The target was a Clostridium protein of the Spo0E aspartyl-phosphate phosphatase family, or possibly one domain of it: MYLPQKYINKEKYMNLKLRIINKELESLRALLHFLLNHKDPTDKMVVCCSQQLDEVIVKYQKIKATCKKAA

The starting binder was a nanobody: QVQLQESGGGLVQAGGSLRLSCTTSGRLSNDYAMSWFRQAPGEEREFVGAIAWALGSTDYADSVKGRFTISRDNAKNTFYLQMNSLKTEDTAVYYCAAFDLSDADPNAGPDYWGQGTQVTVSS

Predicted structure:
Amino acid sequence: MYLPQKYINKEKYMNLKLRIINKELESLRALLHFLLNHKDPTDKMVVCCSQQLDEVIVKYQKIKATCKKAA
Amino acid sequence: QVQLQESGGGLVQAGGSLRLSCTTSGRLSNDYAMSWFRQAPGEEREFVGAIAWALGSTDYADSVKGRFTISRDNAKNTFYLQMNSLKTEDTAVYYCAAFDLSDADPNAGPDYWGQGTQVTVSS
């Protein structure tokens, strides 16, 4: 009995997803740092970037938590 | 239902350059990462690099870092793999693939794969 191809390499793909999401986090942190050097912390662009960063952090943590339960 | 189509493969001498393209037949959400994998005969498929679609953030395997670059065309459903300083070890079938980064099942692999394009690097 064979698993579907999508799931045969699941440990490889889990780590890959985390690597890619971590690159998104790095990009957002750099953007936020740039914005804070040029704008007030209450500026709409700064608040929007910070909220987007929080959303990606939640996505990252959700994947890590699901992985621990599956292991 | 989305189809991925690779193009640009071929024969090139070591030290040379080649650019691969991957075009999607439909629109994928901004939560996707578009990626390249490669597989040499008798080997397992290996990750080459990816671009997270929303922000353009890139990640590369160590074996290609500094030589390969992934980019996207915002006006098209297309992304590219620019391969420079090619080595014979880069010989493989190259596949594009699409990951849904928002998928609640972190162990699920790419939702879509291309058919592959052959890259052959001669010495």

The site lay mostly along a helical stretch of the target, where Tyr13, Leu16, Ile20, Ile21 and Leu28 offered hydrophobic surface among the charges of Lys17, Arg19, Lys23 and Glu24. The nanobody's CDR2 loop sat around the target's Glu24, its CDR3 loop gathered around Lys17, and its framework covered Tyr13 and Leu16. Residues are numbered sequentially along each chain, without an antibody numbering scheme.

All structures and binding outcomes here were predicted by a model, and none was measured. Each candidate was compared with its parent, the best design up to that point.

The first candidate combined Ser102 to Arg with Asn107 to Met in CDR3 and was computed to be unfavorable. Like the serine, Arg102 only grazed the target's Lys59, while Met107 kept the contact with target Lys10 and added Tyr7. The binder's Asp31 also gained a salt bridge to Lys59. Placing a positive arginine near that lysine may have outweighed these gains, though neither edit was tested alone.

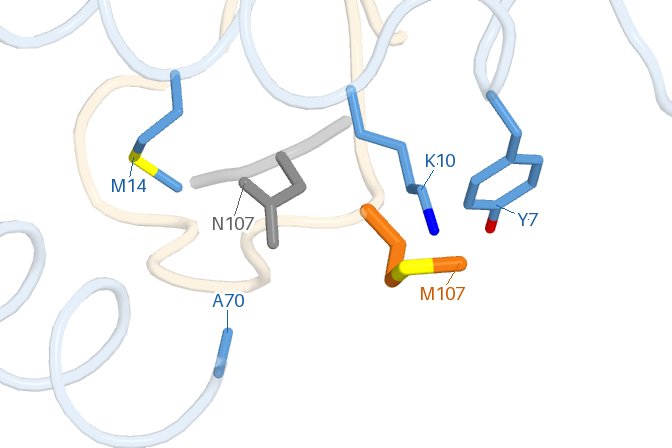
Asn107 to Met, with the old side chain in gray, the new one in orange, and target residues Tyr7, Lys10, Met14 and Ala70 in blue. Dashes in these pictures mark polar contacts in a single prediction; the text goes by what most predictions agree on, which may be fewer bonds.

Ala52 to Ser, Ala54 to Leu and Asp100 to Asn were together computed to be neutral. Ser52 added a hydrogen bond to the target's Glu24, Leu54 reached both Glu24 and target Gln52, and position 100 stayed at the fringe of Lys17. Meanwhile, the binder's Ser57 and Asp59 lost packing against Glu24 and Arg19, respectively, so gains and losses may have canceled. The parent was kept.

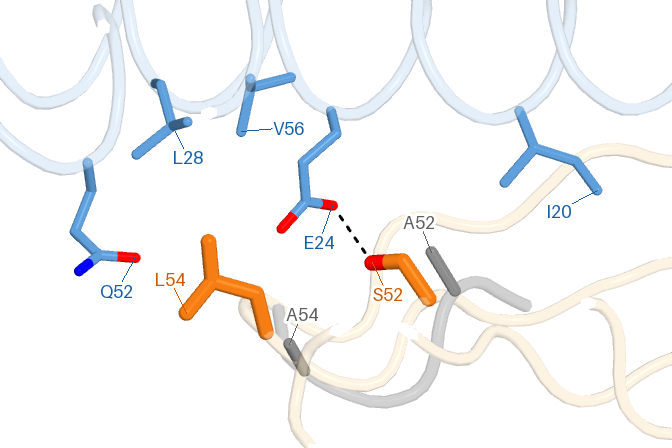
Ala54 to Leu and Ala52 to Ser, with target residues including Glu24 and Gln52.

On its own, Asp105 to Leu made no appreciable computed difference and was set aside. Both side chains merely brushed the target's Lys17, which suggests that neither charge nor hydrophobicity had much to act on here. A new backbone hydrogen bond between binder Pro106 and target Met14 brought no evident benefit.

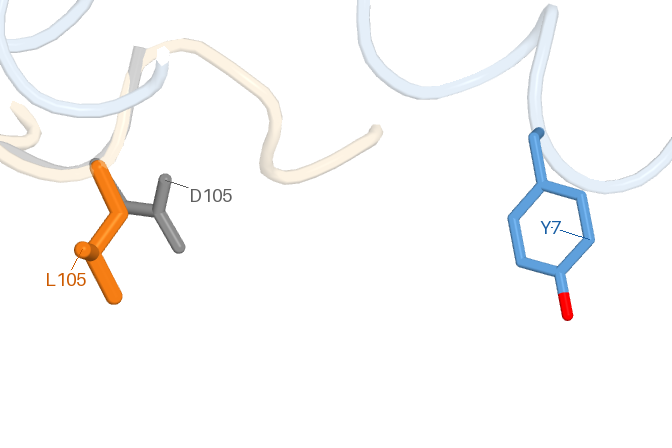
Asp105 to Leu, shown with the target's Tyr7.

Leu101 to Asp was computed to be unfavorable. The leucine had rested against the target's Lys17, Ile20 and Ile21, a surface where a short, charged side chain would be expected to pay heavily for shedding water. The candidate could not be placed reliably on the target, so that explanation rests on the parent's contacts alone.

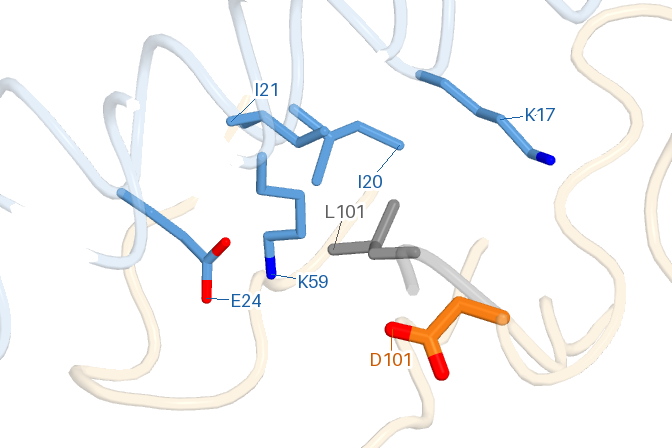
Leu101 to Asp laid onto the parent's pose, with target residues including Lys17, Ile20 and Ile21.

Two aromatic edits, Leu55 to Tyr and Gly109 to Trp, left the computed outcome about where it was. Tyr55 retained the leucine's contacts with target Glu24 and Leu28 and extended to Gln52 and Val56. Where Gly109 had skimmed the target's Tyr13, the tryptophan lay against Lys6 and Tyr7. Covering more surface was not enough to displace the parent.

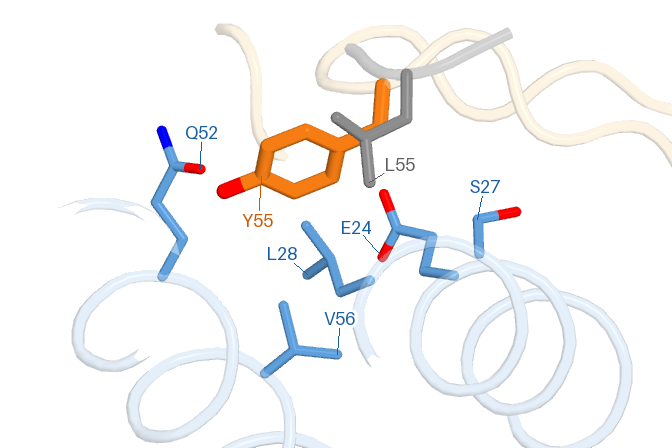
Leu55 to Tyr among the target's Glu24, Ser27, Leu28, Gln52 and Val56.

For Phe99 to Leu, the computed effect was neutral, and the parent stayed. The ring had touched the target's Tyr13, Leu16 and Lys17, and leucine held on to the latter two. Elsewhere, binder Arg45 gained a backbone hydrogen bond to target Lys12. Apparently an aliphatic side chain could stand in for the aromatic one.

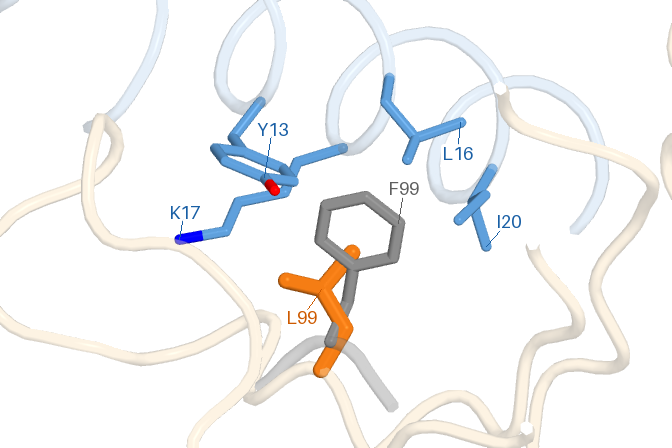
Phe99 to Leu beside the target's Tyr13, Leu16, Lys17 and Ile20.

Pairing Ala54 to Leu with Leu55 to Thr was computed to be favorable, and both edits were carried forward. Thr55 still lay against the target's Glu24 and Leu28 but also hydrogen bonded to the glutamate. With both a hydroxyl and a methyl group, threonine plausibly suited this half-polar, half-hydrophobic spot. Leu54 made only glancing contact with target Glu24, Gln52 and Val56. The binder also gained a salt bridge from Asp31 to target Lys59 and a hydrogen bond from Ser57 to the backbone of target Lys23. The credit belonged to the pair, since neither edit was isolated.

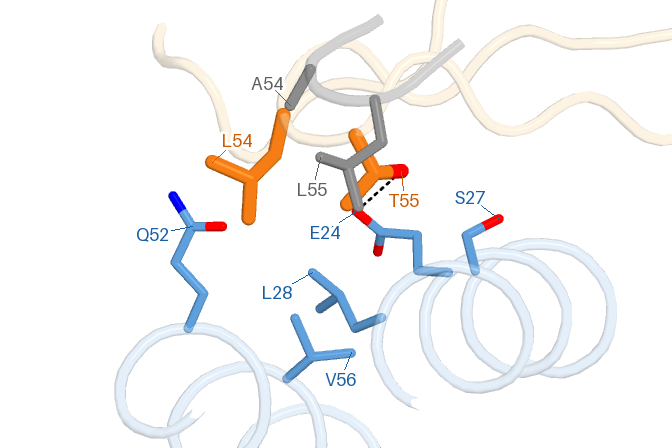
Leu55 to Thr and Ala54 to Leu, with target residues including Glu24, Leu28 and Gln52.

Against this new parent, Ala33 to Val, Ala104 to Gln and Asp105 to Phe were computed to be about even, and were not kept. Val33 touched the target's Ile20 as alanine had, and Phe105 remained marginal to Lys17. Gln104 gave up alanine's packing against target Lys62 and Ile63, and binder Ser57 lost both its hydrogen bonds. Binder Asn107 picked up target Met14, but the contacts did not clearly explain why the losses were tolerated.

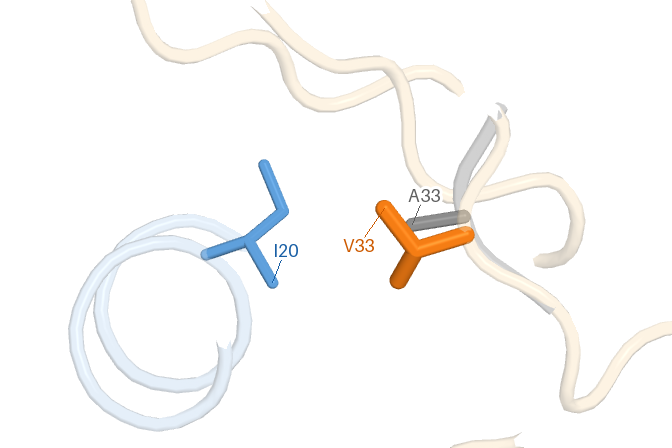
Ala33 to Val next to the target's Ile20.

The next candidate carried Ser57 to Thr, Asp103 to Ser and Asn107 to Asp, and was computed to be neutral. Thr57 stayed against the target's Lys23 and Glu24 but lacked serine's hydrogen bonds to Ser27 and the Lys23 backbone. Position 103 lost its backbone hydrogen bond to target Lys17, while Asp107 remained against Lys10. A new salt bridge from binder Asp59 to Lys23 may have offered some compensation. The parent stood.

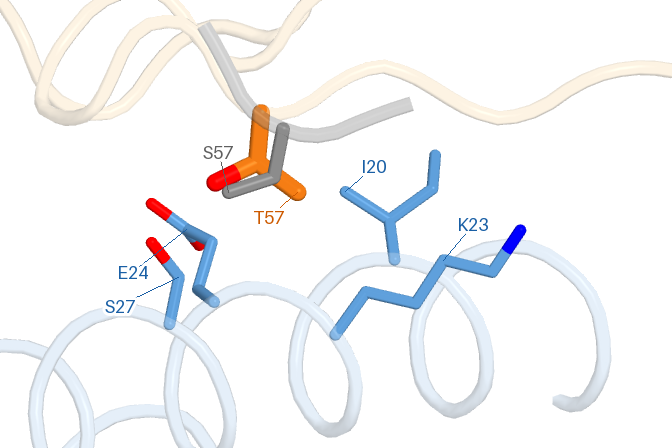
Ser57 to Thr with the target's Ile20, Lys23, Glu24 and Ser27.

When Thr55 to Val accompanied Ser57 to Thr, the result was computed to be unfavorable. Valine, which resembles threonine without the hydroxyl, preserved the packing against target Glu24 and Leu28 but lost the hydrogen bond. Thr57 hardly engaged the target, and binder Tyr60 lost its backbone hydrogen bond to target Arg19. Because Thr57 had been tolerated in other company, the missing hydroxyl at 55 was the likelier cause.

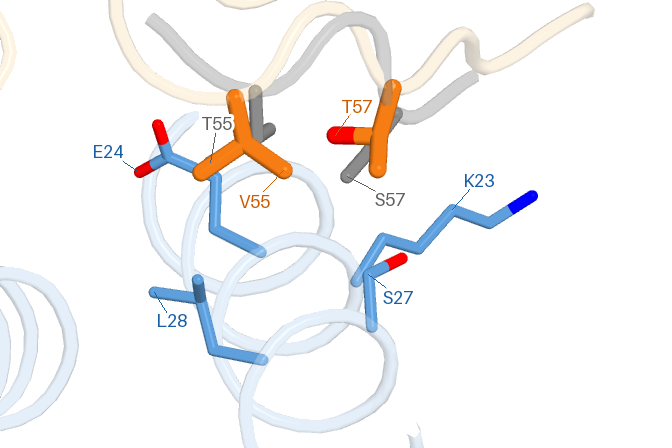
Ser57 to Thr and Thr55 to Val along the target's Lys23, Glu24, Ser27 and Leu28.

Ser57 to Thr, Asp103 to Ile and Pro106 to Arg produced little computed change, leaving the parent in place. Thr57 again packed without serine's hydrogen bonds. Ile103 maintained the bond to target Lys17, which ran through the binder's backbone and so did not require aspartate. Arg106 traded proline's contacts with target Met14 and Thr66 for a faint one with Lys10, while binder Ala104 took up contact with Thr66.

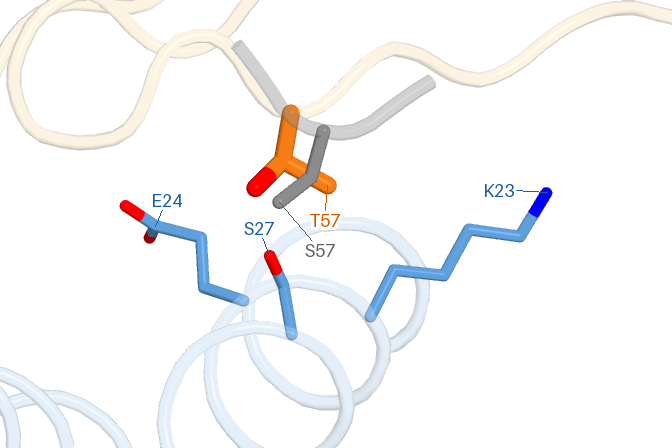
Ser57 to Thr near the target's Lys23, Glu24 and Ser27.

The single edit Phe99 to Ile was computed to be favorable and joined the parent. Isoleucine kept the target's Tyr13 and Lys17 and released Leu16, whereas leucine had earlier released Tyr13. The binder's Phe37 and Pro110 now reached target Ile8, and its Asp100 formed a backbone hydrogen bond to Lys17. Branching close to the backbone may have helped the surrounding residues settle differently. The gain came even though binder Thr55 lost its hydrogen bond to Glu24 and binder Ala108 its bond to Lys17, so neither bond appeared indispensable.

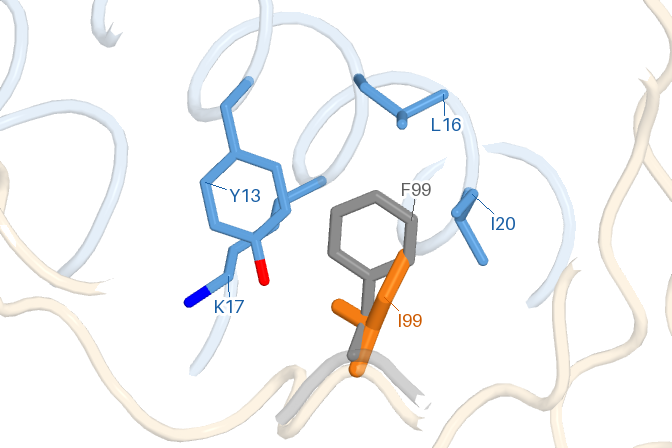
Phe99 to Ile beside the target's Tyr13, Leu16, Lys17 and Ile20.

Ala52 to Ser with Asp100 to Asn was computed to be level with the parent and was not adopted. Ser52 again hydrogen bonded to the target's Glu24, and Asn100 preserved the backbone bond to Lys17. However, the links from binder Asp31 to target Lys59 and from binder Ser57 to the Lys23 backbone disappeared, perhaps offsetting the addition.

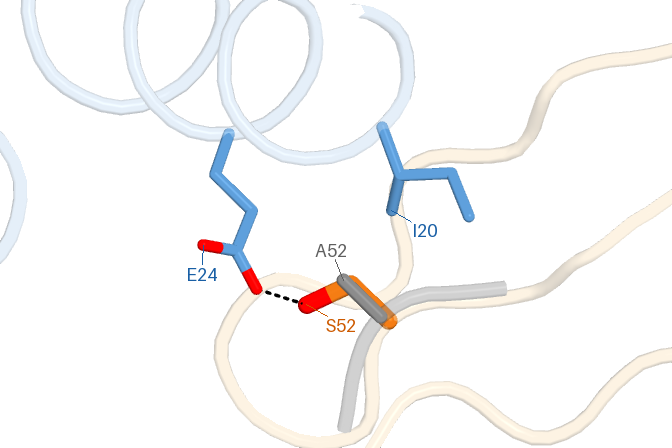
Ala52 to Ser with the target's Ile20 and Glu24.

Together, Leu54 to Pro, Leu101 to Val and Ser102 to Gln were computed to be strongly unfavorable. The shorter Val101 no longer reached the target's Lys17, Ile20 or Ile21, and both it and Gln102 only grazed Lys59. Pro54 gained packing against target Glu24, Leu28 and Gln52, and binder Thr55 gained hydrogen bonds, without rescuing the candidate. Losing Leu101 was a plausible cause, given the earlier aspartate result, although proline's rigidity or glutamine's bulk could have contributed.

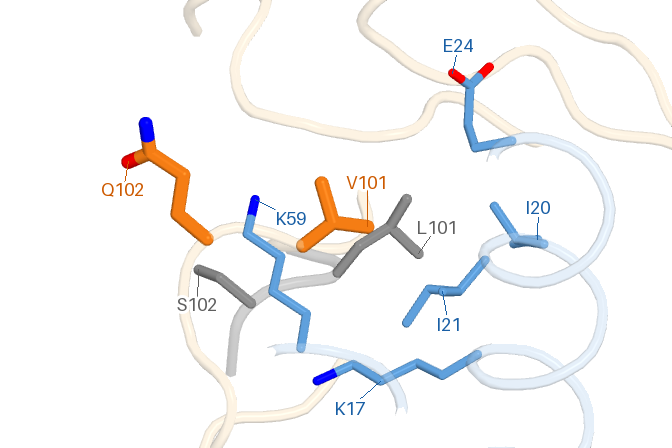
Leu101 to Val and Ser102 to Gln, with target residues including Lys17, Ile20, Ile21 and Lys59.

A candidate with Trp53 to Ala, Asp100 to Asn and Ser102 to Ala was computed to be favorable and became the parent. Position 53 had no lasting target contact before or after, Asn100 kept the backbone bond to target Lys17, and Ala102 sat against Lys59 as serine had. The contacts did not explain the improvement. Asn100 had appeared in two neutral candidates, which hinted at a role for the alanines without establishing one.

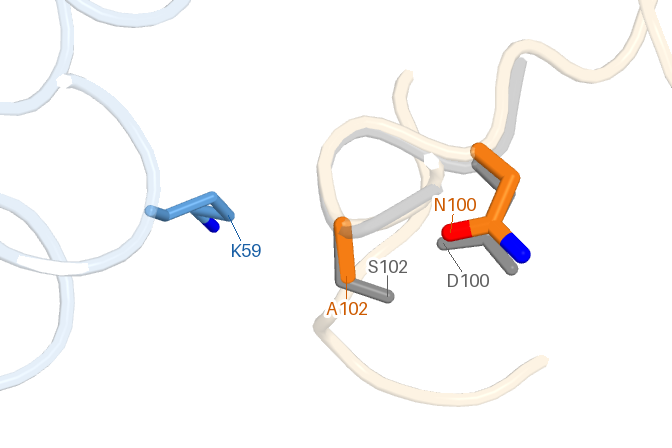
Asp100 to Asn and Ser102 to Ala, shown with the target's Lys59.

The combination of Ala52 to Ser, Thr55 to Val and Ala104 to Ser was computed to be unfavorable. Ser52 made its usual hydrogen bond to target Glu24, and Val55 added contact with Ser27, but position 104 lost its backbone bond to target Thr66. Binder Ile99 also slipped off Tyr13, and Asn100 lost its bond to Lys17. Valine at 55 had now featured in two setbacks, though this parent had no Thr55 hydrogen bond to lose.

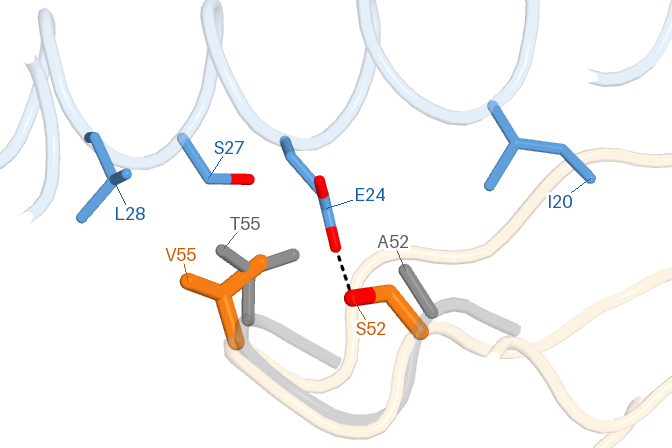
Thr55 to Val and Ala52 to Ser, with the target's Ile20, Glu24, Ser27 and Leu28.

Leu54 to Ser and Thr55 to Ala shortened two CDR2 side chains, a change computed to be unfavorable. Ser54 gained a backbone hydrogen bond to the target's Gln52, and Ala55 still touched Glu24 and Leu28. Farther away, binder Ile99 and Asn100 again lost their links to target Tyr13 and Lys17, suggesting that edits in CDR2 could shift how CDR3 sat.

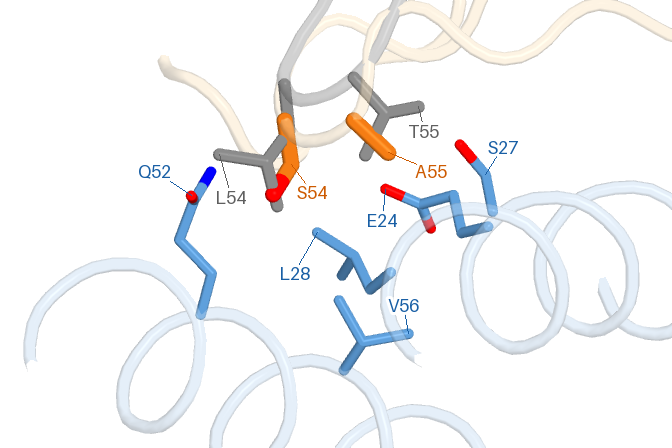
Thr55 to Ala and Leu54 to Ser, with target residues including Glu24, Leu28 and Gln52.

The best design overall carried Trp53 to Ala, Ala54 to Leu, Leu55 to Thr, Phe99 to Ile, Asp100 to Asn and Ser102 to Ala. It was computed to be far more favorable than the start, with a confidently predicted interface. Its sequence was: QVQLQESGGGLVQAGGSLRLSCTTSGRLSNDYAMSWFRQAPGEEREFVGAIAALTGSTDYADSVKGRFTISRDNAKNTFYLQMNSLKTEDTAVYYCAAINLADADPNAGPDYWGQGTQVTVSS

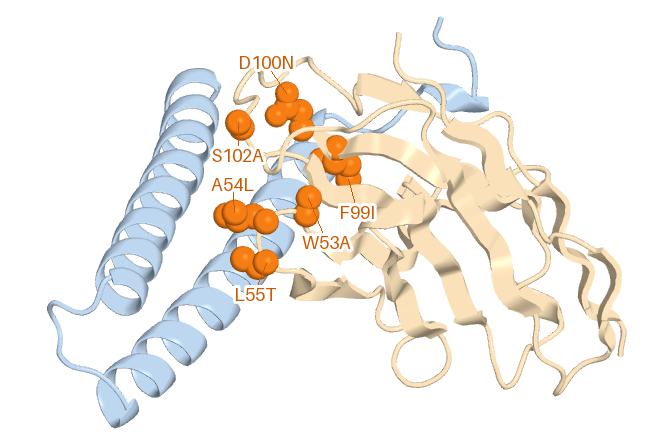
The final complex, with the target in pale blue, the binder in pale orange, and side chains that differ from the start as orange spheres.

Against this target, the predictions favored a hydrophobic center with polar contacts around it. In CDR3, that meant Leu101 against the target's Lys17, Ile20 and Ile21, and isoleucine at 99 against Tyr13 and Lys17. Binder positions 100 and 103 held Lys17 through their backbones and accepted different side chains, while the best design had small alanines at 102 and 104, facing target Lys59, Lys62 and Ile63. The binder's Phe37 and Phe47 covered target Leu16, and its Asp31 and Asp59 paired with target Lys59 and Arg19, though these four positions were never varied.

In CDR2, the predictions favored Leu54 together with Thr55, whose mixed polar and hydrophobic character plausibly matched the target's Glu24 and Leu28. They argued most directly against putting aspartate at binder position 101. With the caution due to combined edits, they also argued against valine there, valine or alanine at 55, and long polar side chains at 102. Extra bulk at the margins and an added hydrogen bond from position 52 brought no predicted binding gain in the combinations tried, so the predictions favored preserving the central packing over simply adding contacts.